Student: The target is a metazoan ubiquitin-like protein: MRSRNIPTNKINLRLILVSGKTKEFLFRPSDSAGDIAQTVFEKWPEDWAEEAVAKAENLRLIYQGRFLQSNVTLRALGLPFGKTTVMHLVLRENLPEPNSQDQRQKSEGGRCSCCSASCCIL

The starting nanobody is: QVQLQESGGGLVQAGGSLRLSCAASGSSISDDLVGWYRQAPGKQRELLASISADGITLYADSVKDRFTISRDNAKNTVYLQINSLKPEDTAVYYCNSLASRISDGDYIYWGQGTQVTVSS

The predicted pose of the binder on its target:
């Protein structure tokens, strides 16, 4: 265990599943939420085996109570180097239909046109 | 679906304590990940604590020695005990609930918030 050995040019993420299981990963500021999901999918922890997903796109990150769009980088979030940042990692087992021309859009920062306030991401 | 109502806020002197409640109706949150957040004027919302269905808790470093999250599934309610309050803790406190399965799009259900004001 490398306590206090977080490189000054890396961001340490503690990812927390809905079950409460946790794992820490190091990422570069240039890594996007999508890159993180792919990396975590490829390096899926052994103790998370019961919660494995079929595709990296089944993994979504939540930071400060909002879903991150896949192209958002850690740099854009302004996260501190040398410290641990907590994010929730959620699993979507029910993928949208390929033809998802529904009124419901994926989480979108800054735009809310739905009837429910819980759809809005600021 | 789920409706969340925070309560227990108010005006309190520095060093004081409050117990915030996040009561759910419409559906059970016993299988959900529940989080407590706060947002002060002019600042971004920050995660304070979360609790899984199995009772596994997580705390932000800034509050881990002063705040305690707990759940009472019989009352469909999650609590945040906030102790040793400082003026810097003044904010609107929110809870949210995230189901163990996300089958209805990317919904996170939020309460309306309860104001905590710490004077000194």

Tutor: Every structure and binding outcome here comes from computation, not measurement.

Student: Numbering each chain sequentially, the binder's I56, in CDR2, rests against the target's G20. Does I56M improve predicted binding?

Tutor: No, it declines. The variant has no reliable pose, so its contacts are unknown. Methionine may be too long for this spot.

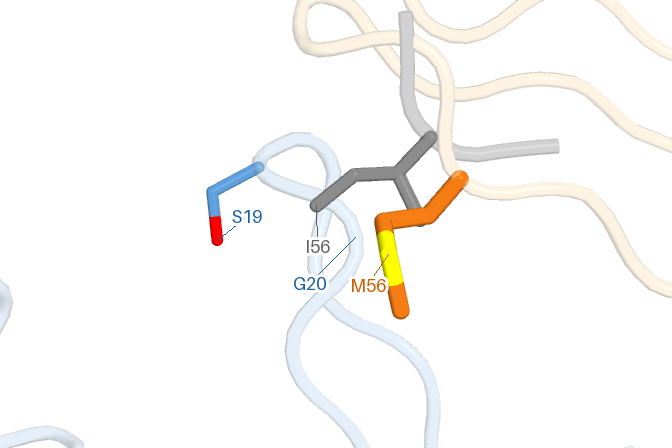
I56M near the target's S19 and G20, with the old side chain gray, the new one orange and target residues blue. Only one of the repeated predictions is pictured each time, with dashes for its possible hydrogen bonds; only those that persist from model to model count as bonds in the text.

Student: D106, in CDR3, forms salt bridges with the target's R60 and R92 and touches F67. Is the target predicted to be bound less tightly after D106L?

Tutor: No, about equally tightly. Leucine lies against F67 and R92, and the pose shifts. Other contacts, including a salt bridge from the binder's D61 to the target's R14, may offset those lost.

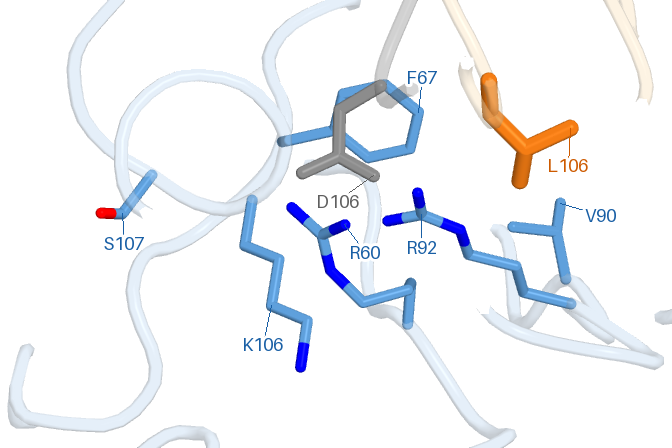
D106L with the target's R60, F67, V90 and R92.

Student: L33, in CDR1, contacts the target's V18 and H88, while L58, in CDR2, contacts I16 and V86. Would L33Q with L58T make predicted binding worse or better?

Tutor: Much worse, with no trustworthy pose. Polar replacements probably weaken hydrophobic packing, but neither edit can be blamed individually.

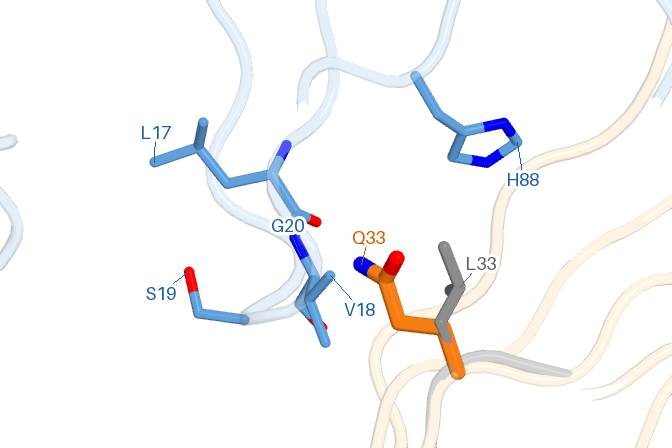
L33Q, laid onto the earlier pose, with the target's V18, S19, G20 and H88.

Student: Back at I56, beside the target's G20, does I56S improve on the starting design in the model?

Tutor: Yes, greatly, and it becomes the template. Serine only grazes G20. The binder's S52 loses its hydrogen bond to S19, but A53 and D54 gain backbone-to-backbone hydrogen bonds with V18 and S19. A small residue probably lets CDR2 settle against this target loop, which also fits the methionine result.

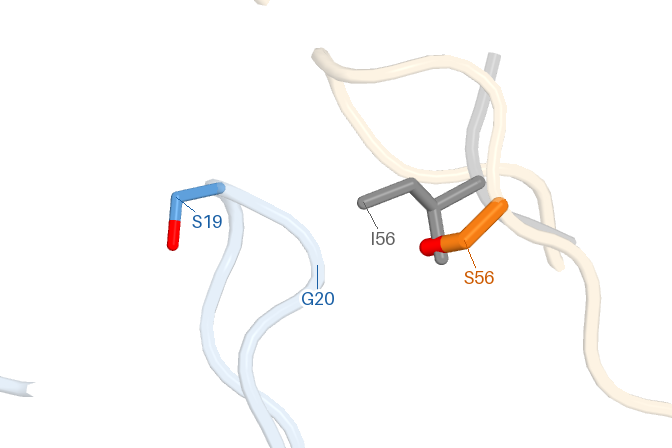
I56S with the target's S19 and G20.

Student: D32, in CDR1, only brushes the target's V18. Is binding expected to loosen after D32L?

Tutor: No, it tightens, and the template takes this edit too. Leucine still only brushes V18, so the effect looks indirect. In CDR3, L98 gains contact with the target's H88 and V90, and S100 forms a backbone hydrogen bond with L91.

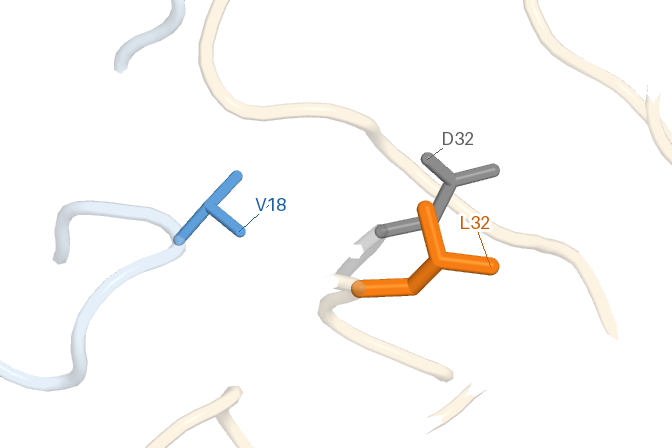
D32L with the target's V18.

Student: That S100 also sits against the target's V18. Would S100A be worse or better in the model?

Tutor: Neither, so the template stays. Alanine keeps both the V18 contact and the backbone bond to L91, suggesting that the hydroxyl is dispensable.

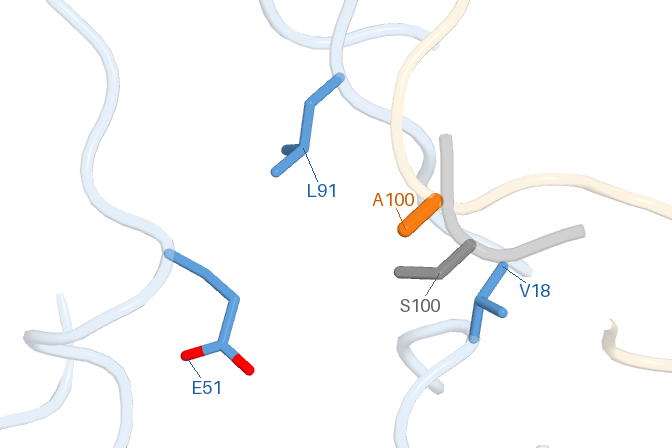
S100A with the target's V18, E51 and L91.

Student: I108, in CDR3, lies against the target's I62 and F67. Does I108A improve predicted binding?

Tutor: No, it declines. Alanine makes no lasting target contact, and the binder's D106 loses hold of R60 and F67. Despite new contacts nearby, this hydrophobic patch seems to need the larger side chain.

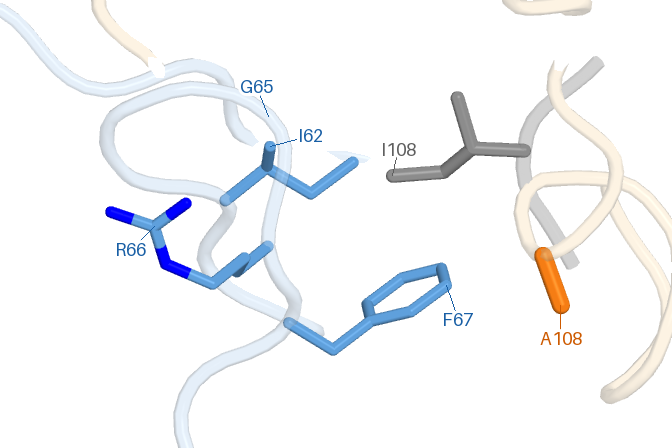
I108A with the target's I62, G65, R66 and F67.

Student: S50, in CDR2, is just within reach of the target's H88. Will the modelled grip be weaker after S50P?

Tutor: Yes, much weaker. Proline presses against H88, but the pose shifts, A53 loses its packing against V18, and D54 leaves S19. The rigid ring, which also removes a backbone hydrogen-bond donor, probably distorts CDR2.

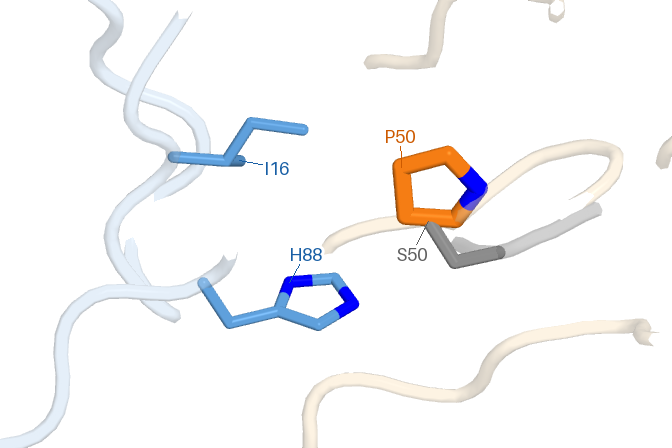
S50P with the target's I16 and H88.

Student: D31, in CDR1, hardly meets the target's V18. Would D31Y hurt or help predicted binding?

Tutor: Neither. Tyrosine makes just as little contact, so this position probably lies at the margin of the interface.

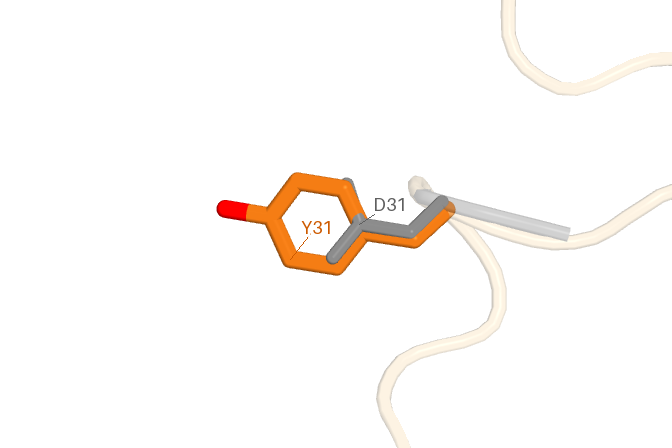
D31Y, with no target residue close enough to be drawn.

Student: L58 contacts the target's I16 and V86. I102, in CDR3, nestles against F67, V90 and R92, with backbone hydrogen bonds to L91 and E93. Does L58F with I102E beat the template in the model?

Tutor: No, they are on a par. Phenylalanine keeps the leucine's partners, while glutamate only skims the target from L91 to N94. The contacts don't explain why that loss costs so little, and the edits could mask each other.

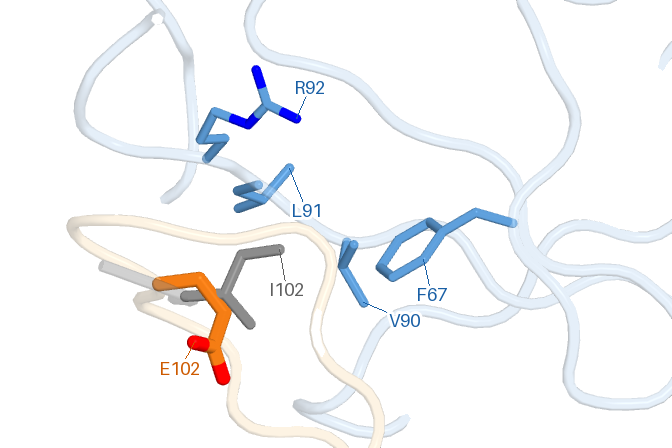
I102E with the target's F67, V90, L91 and R92.

Student: S52, in CDR2, lightly borders the target from I16 to G20, and S103, in CDR3, grazes E93 and N94. Is looser binding predicted after S52N with S103N?

Tutor: Yes, far looser. N52 presses on V18 and G20, while N103 remains peripheral. The binder's L98 loses H88, and S100 loses its bond to L91. Crowding at 52 is plausible, though this pair cannot establish it.

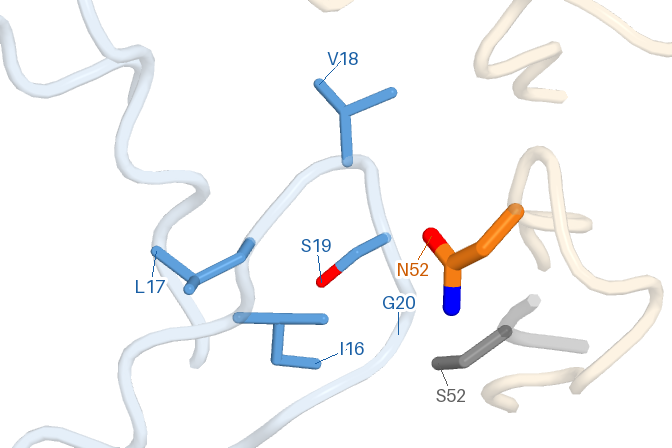
S52N with the target's I16, L17, V18, S19 and G20.

Student: Would S52V alone, beside that same stretch, be modelled as worse or better?

Tutor: Much worse. Valine contacts the target's V18, but A53 loses its packing there, D54 loses its backbone bond to S19, and L98 loses I62. With polar and nonpolar replacements both faring badly, size is the likely problem.

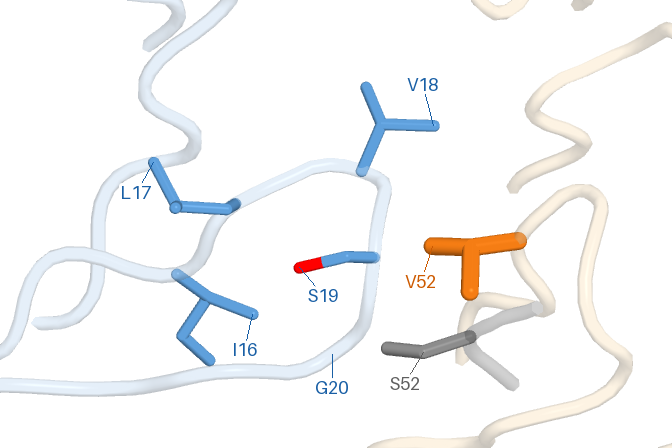
S52V with the target's I16, L17, V18, S19 and G20.

Student: S100 touches the target's V18 and bonds to L91, while S103 grazes E93 and N94. Does S100V with S103N improve computed binding?

Tutor: No, it declines. Valine keeps V18 and N103 stays peripheral, but the pose shifts. Positions 100 and 102 both lose their backbone bonds to L91, and I102 leaves F67. A branched residue may not fit where alanine does, although S103N could contribute.

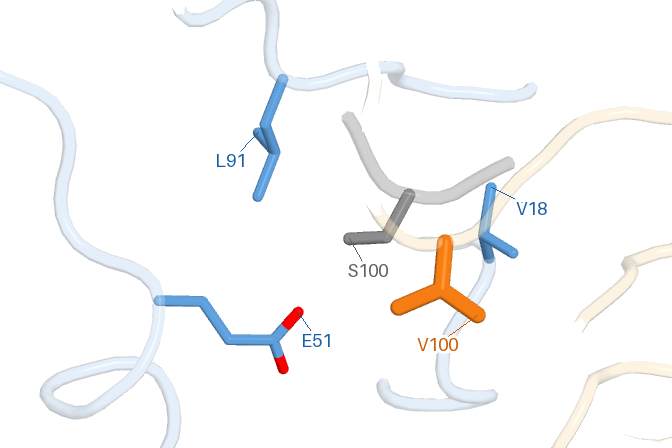
S100V with the target's V18, E51 and L91.

Student: L98 sits against the target's I62, H88 and V90. Is the target expected to be held less tightly after L98I?

Tutor: Yes, less tightly. Isoleucine keeps I62 and V90 but misses H88. The binder's S100 and I102 lose their bonds to L91, and I102 loses F67. Branching nearer the backbone probably unsettles CDR3 despite the similar hydrophobicity.

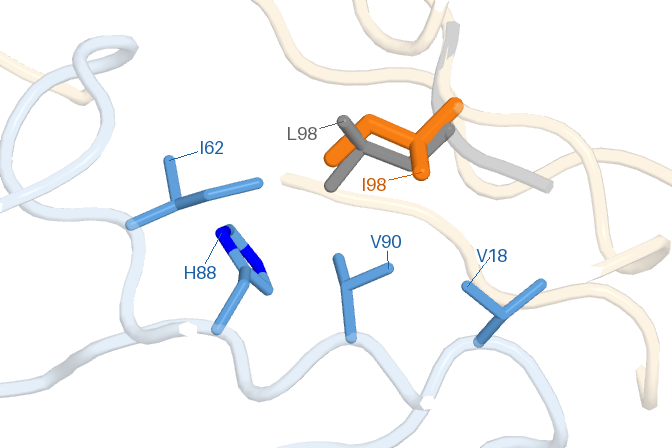
L98I with the target's V18, I62, H88 and V90.

Student: L58 rests on the target's I16 and V86, and Y107, in CDR3, just reaches F67. Would L58D with Y107F make the prediction worse or better?

Tutor: Better, and both edits join the template. D58 keeps I16 and forms a salt bridge with the target's R14, while the binder's L47 picks up V86. F107 has no persistent target contact, and D106 loses its bridge to R92. The new charge pairing is a plausible cause, but neither edit is tested alone.

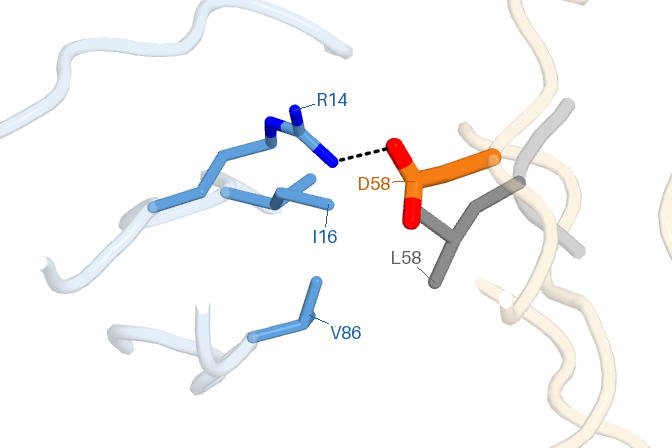
L58D with the target's R14, I16 and V86.

Student: L33 contacts the target's V18 and H88, and A53 lies against V18 with a backbone bond to it. Does L33F with A53T improve predicted binding?

Tutor: No, it declines sharply. Both keep those contacts, and threonine adds a hydrogen bond to the V18 backbone. However, the binder's L47 loses V86 and H88, and S100 loses its bond to L91. Extra bulk around V18, from either edit or both, may disturb the wider fit.

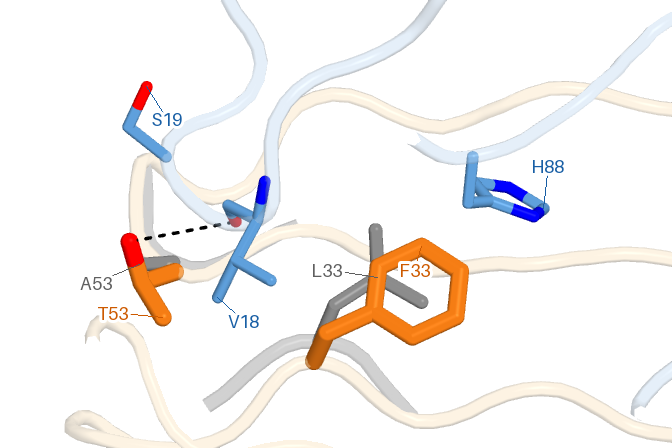
L33F and A53T with the target's V18, S19 and H88, the old binder laid onto the new pose.

Student: Which design is best overall?

Tutor: The one carrying D32L, I56S, L58D and Y107F, predicted to bind far better than the start, with a confidently modelled interface: QVQLQESGGGLVQAGGSLRLSCAASGSSISDLLVGWYRQAPGKQRELLASISADGSTDYADSVKDRFTISRDNAKNTVYLQINSLKPEDTAVYYCNSLASRISDGDFIYWGQGTQVTVSS

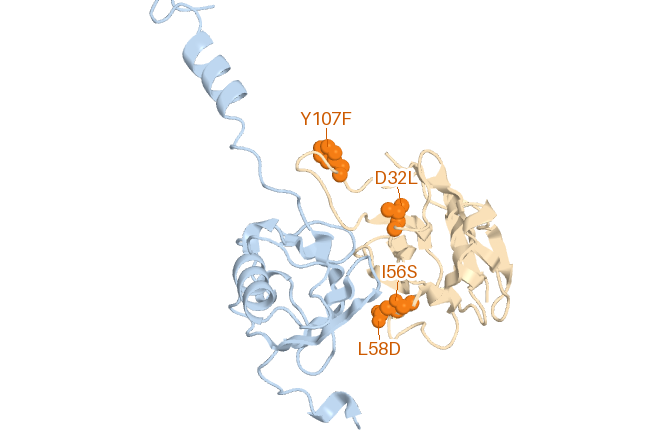
The final complex, with the target pale blue, the binder pale orange and side chains that differ from the start as orange spheres.

Student: What does this target want from a binder?

Tutor: The predictions favor well-fitted hydrophobic side chains on its strands and neighboring loops: leucine at binder position 98 against I62, H88 and V90, isoleucine at 108 against I62 and F67, and probably leucine at 33 against V18 and H88. The framework's Y37, L47 and W110 cover the target's Q64 and G65, though no variant tests them.

They also favor backbone pairing, from binder positions 53 and 54 to V18 and S19, and from 100 and 102 to L91. That seems to call for small residues: serine at 52 and 56, and serine or alanine at 100. Leucine is preferred to aspartate at 32, and aspartate at 58 plausibly complements the target's R14, while 31 and 106 look tolerant.

They disfavor proline at 50, shrinking 108, isoleucine at 98, and added bulk around the target's V18 to G20, where a new contact can cost the backbone bonds that appear to hold the binder in place.